The surface covered by this nanobody is a patch of helices and adjoining loops on a DUF433 domain-containing protein from a Chloroflexota bacterium. All structures and binding effects described here come from computation, not from measurement.

Target sequence: MPSGNQRPEFLTEHPHIIRLQGVHGGRPIVRGTGVSVQTIVALFKQNVSPEQIVEDYDGDLTFAQVYDALSYYYDHPGEIDQYLEENRAALEQGWQPPVSS

Starting nanobody: QVQLVESGGGSVQAGGSLRLSCAASGTTTSINLMGWFRQAPGKEREGVAALETVEGGTYYADSVKGRFTVSLDNAKNTVYLQMNSLKPEDTALYYCAAERGFLGGWDRPEEYNYWGQGTQVTVSA

Folding the sequences together gives this model.
């Protein structure tokens, strides 16, 4: 029997970066993982180095994958920056201060 | 290495409210999804709610939509579950869980890398 993971992959010009139907809204992800390009870019913009990203993901990401995601970002900064703004707005909507009752 | 510690459980009468917290520590920069699961005696564990810590997406079981709200603190290391209009069927041990990636299975416990020890919620009629 074929495996249950039969989502169509859409390649990009970046060998480690794909779009996967139904995952992250079709936004670019690191192939073979559940990690989006915008996640890696967000960490990088918060001064988490590529070396620290690889270490924190404990074997789930390689240096080639992380650097390819950053390369994708610099080829497509408007796209990724728009996603990051949508993320920030969504998180701010969900935040509530503690209730003191 | 990530550790998750839940708090905020307790006993409440039906119609009441509780707020659960889950504090994550360790290498939390790799966490992309934090979720809440619950397990009542004699039942299977089920997903309750989850939040994407970077992308901000939220997910809810149908049985809790409109009553429960998942949220994240500004430091992105504590997730909350606000539980309003509580019912006796919400009685369960509630677990916090976290995942390093996300492939769309927010309610699949086998996809989560880290788990808390659970906090008890009891709702009396």
């Amino acid at each position: 029997m074929p495996s249950g993971n039969q989502r169509p992959e859409f390649l990009t010009e970046h060998p480690h970066i794909i779009r996967l139907q139904g995952v992250h809204g079709g936004r670019p992800i690191v192939r073979g993982t559940g990690v989006s390009v915008q996640t890696i870019v967000a960490l990088f913009k918060q001064n988490v180095s590529p070396e620290q990203i690889v270490e924190d993901y404990d074997g789930d990401l390689t240096f080639a994958q992380v650097y390819d995601a950053l390369s994708y970002y610099y080829d497509h900064p408007g796209e990724i920056d728009q996603y990051l703004e949508e993320n920030r707005a969504a998180l701010e909507q969900g935040w509530q201060p503690p209730v003191s009752s | 290495q990530v550790q998750l510690v839940e708090s905020g459980g307790g006993s409440v009468q039906a119609g009441g409210s509780l707020r659960l917290s889950c504090a994550a520590s360790g290498t939390t920069t790799s966490i992309n999804l934090m979720g809440w699961f619950r397990q009542a005696p004699g039942k299977e564990r089920e997903g309750v709610a989850a939040l994407e810590t970077v992308e901000g997406g939220t997910y809810y079981a149908d049985s809790v939509k409109g009553r429960f709200t998942v949220s994240l603190d500004n430091a992105k290391n504590t997730v909350y579950l606000q539980m309003n209009s509580l019912k006796p069927e919400d009685t369960a041990l509630y677990y916090c869980a976290a995942e390093r990636g996300f492939l769309g299975g927010w309610d699949r416990p086998e996809e989560y890398n880290y788990w808390g020890q659970g906090t008890q919620v009891t709702v009396s009629a």

Residues are numbered sequentially along each chain, not by an antibody scheme. Initially, CDR1 lies against the target's Asp56 and Tyr57, CDR2 reaches its His24, Gln38 and Asn87, and CDR3 meets its His24, Gly34 and Asp60. Each step mutates the running best and is compared with it.

Step 1, S30I+R100Q, makes the modelled interaction far weaker. Ser30 in CDR1 hydrogen-bonds to the backbone of target Asp56, and Arg100 in CDR3 forms a salt bridge with target Asp60. Losing the hydroxyl, the charge or both may be responsible, but the variant cannot be placed reliably.

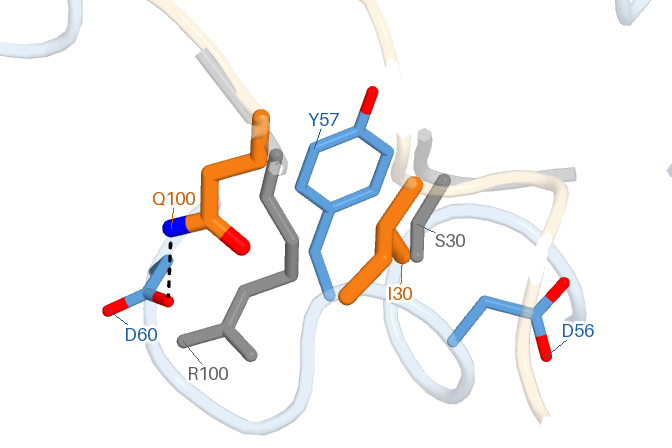
S30I+R100Q near target Asp56, Tyr57 and Asp60, with old side chains gray, new ones orange and target residues blue. Throughout, dashed lines are the polar contacts of just the one model drawn; the text follows the consensus of the predictions, so the two can differ.

In step 2, E55Y, predicted affinity is much lower. Glu55 in CDR2 hydrogen-bonds to target His24, Ser36 and Gln38. The variant's position is uncertain, but a bulky, neutral ring probably cannot replace a carboxylate among these polar partners.

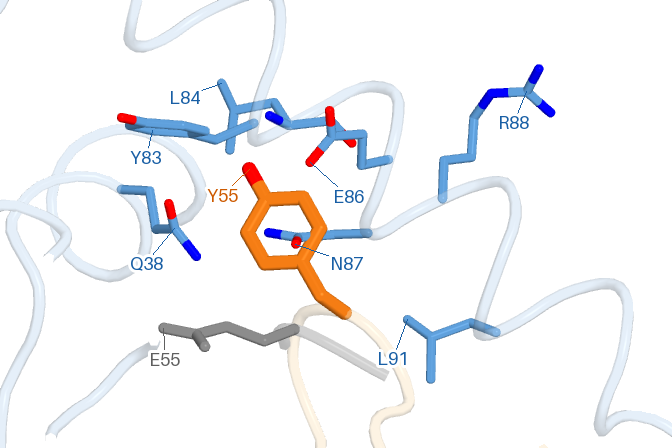
E55Y laid onto the earlier pose, near target Gln38, Leu84 and Asn87.

With F102L in step 3, predicted binding is sharply reduced. Phe102 in CDR3 rests against target His24, and its backbone hydrogen-bonds to His24 and Gly34. Leucine offers the same backbone groups yet yields no dependable complex, suggesting that the ring helps position the loop.

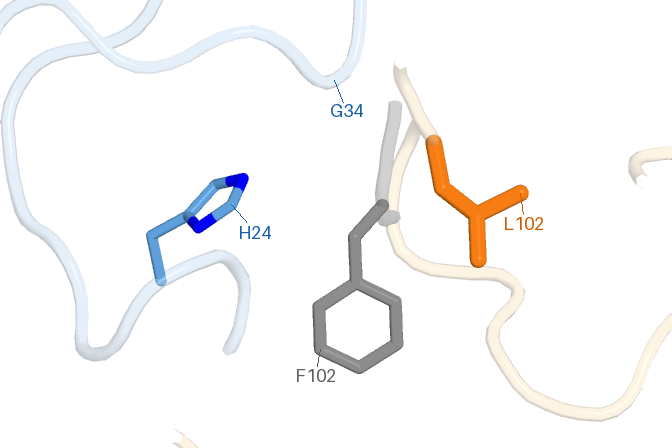
F102L beside target His24 and Gly34.

With T29N in step 4, predicted binding is greatly improved. Like threonine, Asn29 in CDR1 touches target Leu43 and hydrogen-bonds to Asp56, but it also packs against that aspartate. The longer amide plausibly fits this helix more closely. The mutation is carried forward.

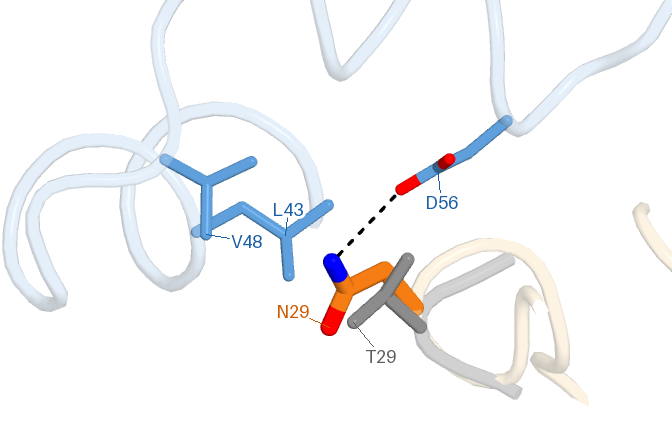
T29N beside target Leu43, Val48 and Asp56.

The variant in step 5, S30R+R100S, is expected to be a much weaker binder. It gives up Ser30, which fits against target Asp56 and Tyr57, and the Arg100 salt bridge to target Asp60. No reliable arrangement emerges, and an arginine in CDR1 apparently does not compensate.

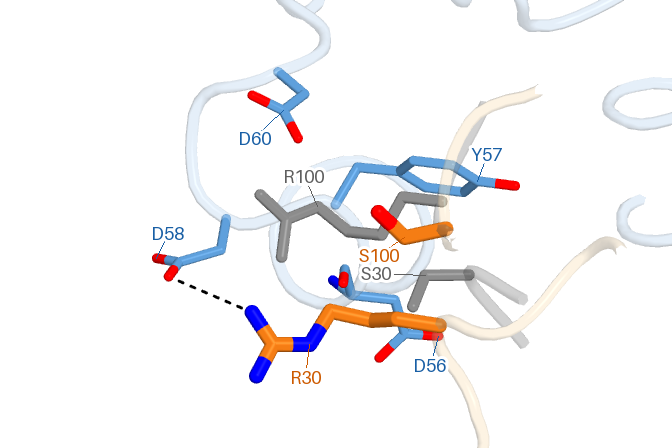
S30R+R100S near target Asp56, Tyr57 and Asp60.

Step 6, T27R+R100D, gives far lower predicted affinity. Thr27 in CDR1 lies against target Asp56, while Arg100 engages target Tyr57 and Asp60. The new contacts are uncertain. An aspartate facing Asp60 would likely be repelled, although the two mutations are not separated.

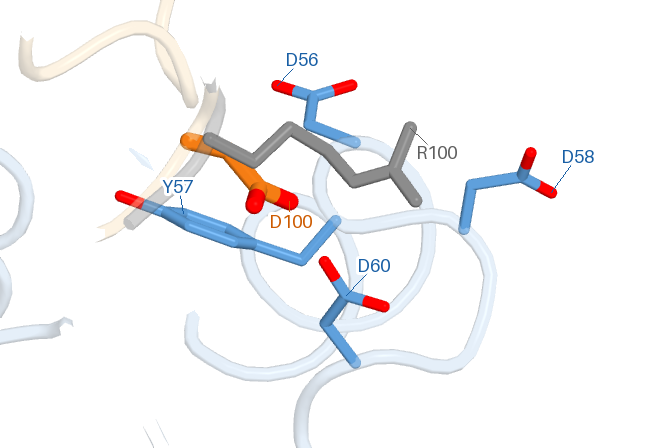
R100D laid onto the earlier pose, near target Tyr57, Asp58 and Asp60.

After R108I in step 7, predicted binding is essentially unchanged. Neither arginine nor isoleucine at this CDR3 position holds a steady contact with the target here, which may explain the tolerance. Arg108 stays.

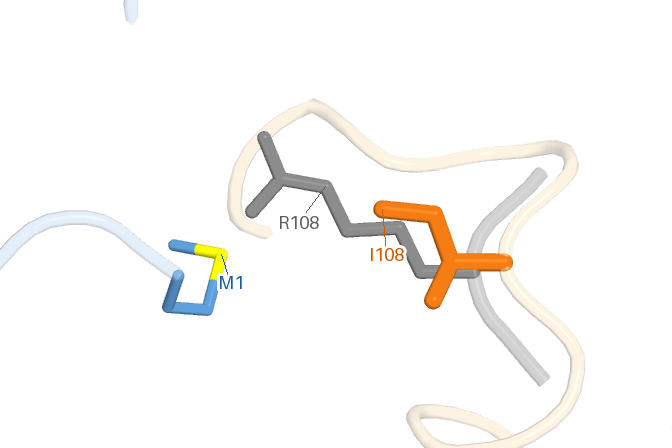
R108I with target Met1.

Step 8, L103F, leaves predicted affinity about the same. Leu103 in CDR3 lies on the target loop at Thr33 and Gly34, and phenylalanine extends that contact to Gly32. The larger side chain fits without evident benefit and is not kept.

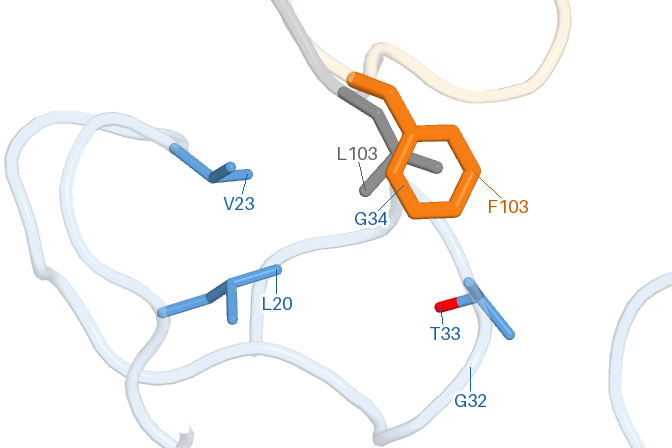
L103F beside target Gly32, Thr33 and Gly34.

In step 9, G56Y+L103H, the modelled interaction gets much weaker. Gly56 in CDR2 only grazes target Leu91, whereas tyrosine presses against Asn87, Arg88 and Leu91. His103 keeps the leucine's contacts, but the nanobody shifts and its Glu55 stops packing against target His24, despite gaining hydrogen bonds. Bulk at position 56 may force the shift, though the histidine could also contribute.

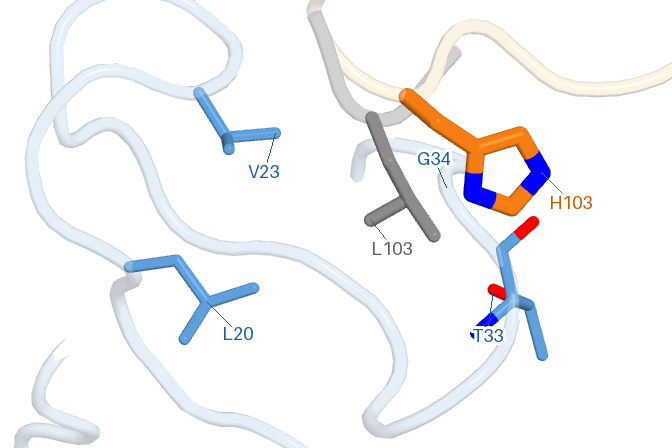
L103H beside target Val23, Thr33 and Gly34.

In step 10, T58R, the modelled interaction gets stronger. Thr58 in CDR2 has no lasting target contact, whereas arginine hydrogen-bonds to the backbone of target Ala90 and lies against Gly94. A long, positive side chain suits the carbonyls exposed near a helix end, a likely source of the gain. Arg58 joins Asn29 in the running best.

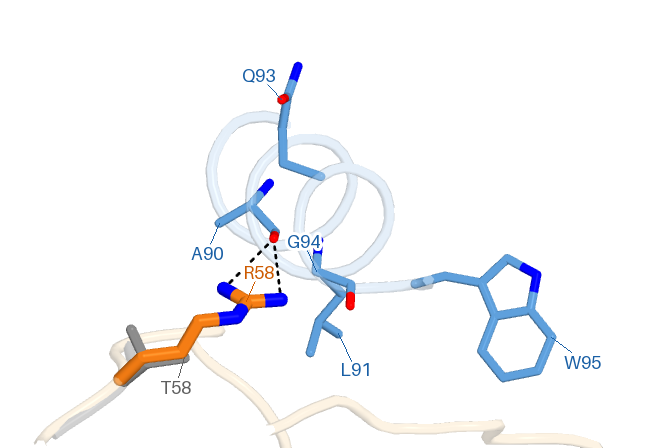
T58R beside target Ala90, Leu91 and Gly94.

Step 11 introduces S30I+E55Q, and predicted binding is greatly reduced. Ile30 still touches target Asp56 and Tyr57 but lacks the serine's hydrogen bond, and the binder's Asn29 and Asn32 lose their bonds to the same pair. Gln55 contacts target His24 and Gly25 without the glutamate's bonds to His24 and Gln38. Both polar networks suffer, so neither mutation can be singled out.

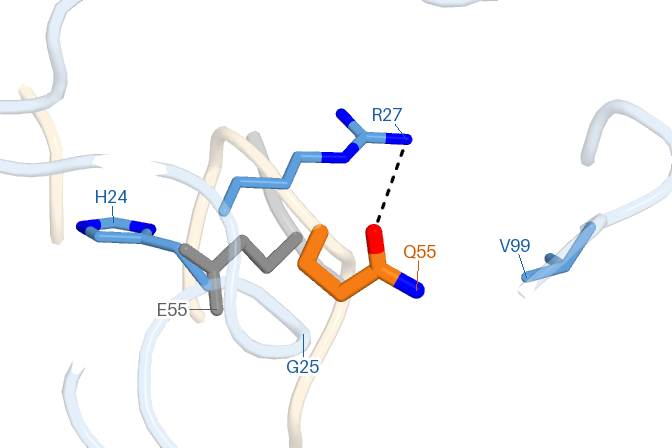
E55Q near target His24 and Gly25, with the old binder laid onto the new pose.

For L103P+E111D, step 12, predicted affinity is lower. Leu103 covers target Pro2, Thr33 and Gly34, while proline only brushes Val23 and Gly34. CDR3 position 111 has no steady contact in either form, so lost packing or a constrained backbone at 103 is the likelier cause.

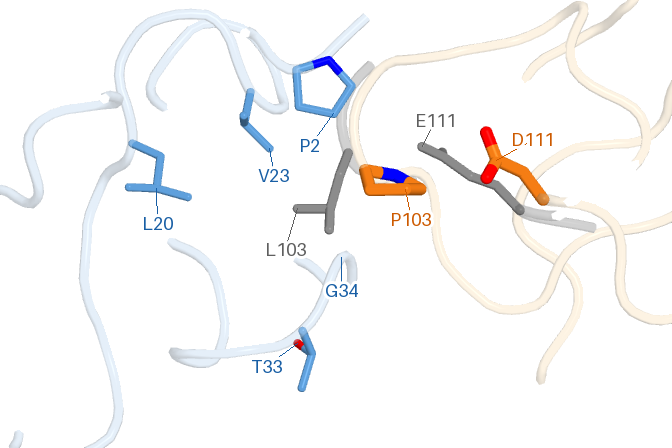
L103P+E111D with target Pro2, Thr33 and Gly34.

For N32D+V54Q, step 13, predicted affinity is higher. Asp32 in CDR1 keeps the hydrogen bond to target Tyr57 but drops the one to Thr39. Gln54 in CDR2 retains the valine's packing against target Thr39, and its backbone bonds to Asn87, while neighboring Glu55 regains a bond to target Ser36. CDR2 may be better seated, but the credit cannot be divided. Both mutations are carried forward.

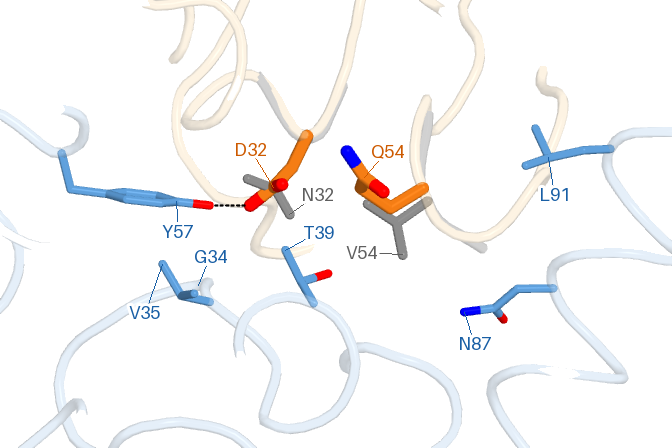
N32D+V54Q near target Thr39, Tyr57 and Asn87.

Step 14, S30Y, is expected to give a weaker binder. Tyrosine still hydrogen-bonds to target Asp56 and also reaches Leu43, but the nanobody shifts. Although CDR2 gains hydrogen bonds, the binder's Gln1, Thr27 and Asn29 lose contacts with target Asp58, Asp56 and Leu43, respectively. The ring seems too large for the serine's place.

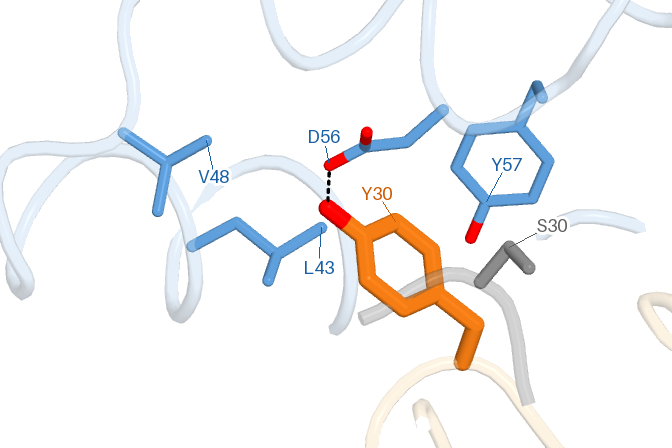
S30Y beside target Leu43, Asp56 and Tyr57.

With D32T+F102L in step 15, the modelled interaction becomes far weaker. Thr32 loses the hydrogen bond to target Tyr57, and Leu102 loses the backbone bonds to target His24 and Gly34. The binder's Gly101 instead pairs with target Gly34 and Val35, suggesting that CDR3 has slipped. Given step 3, F102L could account for much of the loss.

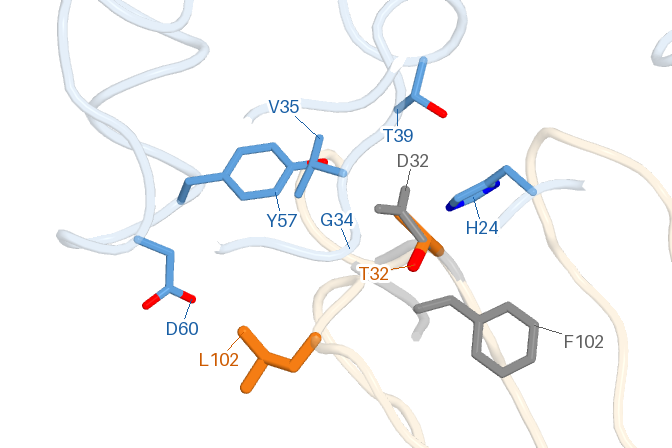
D32T+F102L near target His24, Gly34 and Tyr57.

S30G, in step 16, reduces predicted binding. Glycine makes only glancing contact and lacks the serine's bond to target Asp56. The nanobody moves, and its Asn29 also releases Asp56, although Arg100 gains a bond to that residue's backbone. Together with step 14, this suggests that position 30 needs both small size and a hydroxyl.

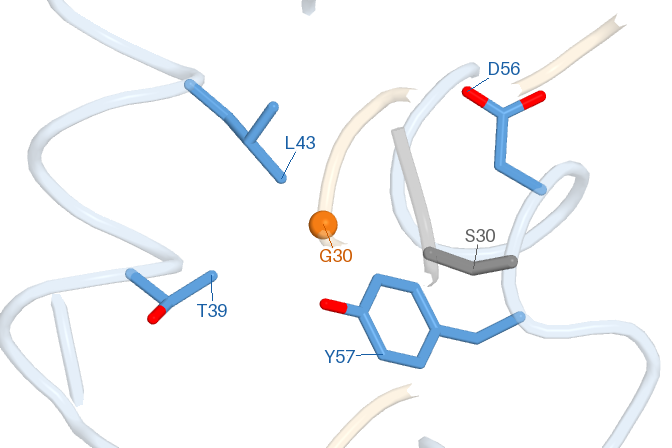
S30G beside target Thr39, Leu43, Asp56 and Tyr57.

In step 17, T28V, predicted affinity holds about level. Although it sits between contacting CDR1 residues, position 28 has no persistent target partner before or after, so exchanging its hydroxyl for a methyl appears immaterial. Thr28 is retained.

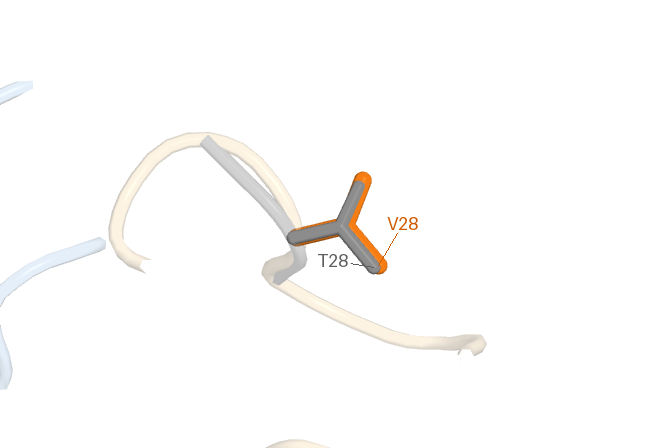
T28V, with no target residue close enough to draw.

Step 18, D32N+T53M, lowers predicted affinity. Asn32 bonds to target Thr39 again as well as Tyr57, and CDR2 position 53 scarcely reaches target Leu91 as either threonine or methionine. These contacts do not explain the loss, which could come from either mutation.

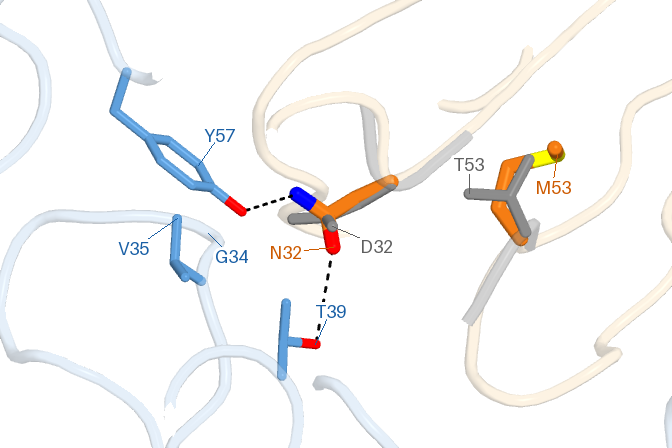
D32N+T53M with target Thr39 and Tyr57.

After E99M in step 19, predicted binding is much the same. Neither side chain at this CDR3 position engages the target steadily, so the charge seems to matter little to the interface. Glu99 stays.

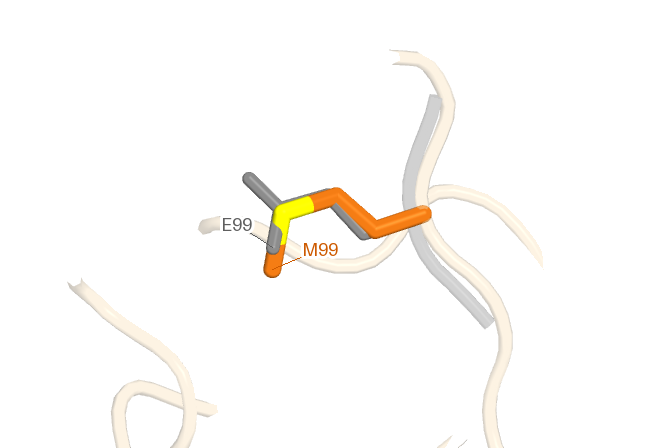
E99M, with no target residue close enough to draw.

The best design overall is the one from step 13, carrying T29N+N32D+V54Q+T58R. It is expected to be a far stronger binder than the starting nanobody, and its interface is modelled with confidence.

Final nanobody: QVQLVESGGGSVQAGGSLRLSCAASGTTNSIDLMGWFRQAPGKEREGVAALETQEGGRYYADSVKGRFTVSLDNAKNTVYLQMNSLKPEDTALYYCAAERGFLGGWDRPEEYNYWGQGTQVTVSA

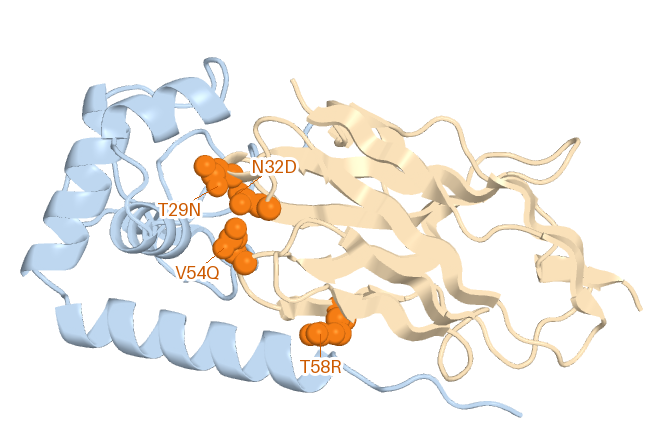
The whole final complex, with the target pale blue, the binder pale orange and side chains that differ from the start as orange spheres.

Against this target, the predictions favor a largely polar interface spread over all three CDRs. In CDR1, compact hydrogen-bonding side chains suit target Asp56 and Tyr57: asparagine at 29, serine at 30 and aspartate at 32, the last supported only alongside Gln54. In CDR2, they favor glutamate at 55 for target His24, Ser36 and Gln38, and arginine at 58 to reach the target backbone at Ala90 and Leu91. In CDR3, they favor arginine at 100 opposite target Asp60, phenylalanine at 102 beside target His24 and Gly34, and a sizeable hydrophobic residue, leucine or phenylalanine, at 103.

Predicted binding is reduced by tyrosine or glycine at binder position 30, tyrosine at 55 and leucine at 102. Replacing Arg100, enlarging Gly56 and placing proline or histidine at 103 also look unfavorable, though only paired mutations test them. The substitutions tried at 28, 99 and 108 bring no predicted gain.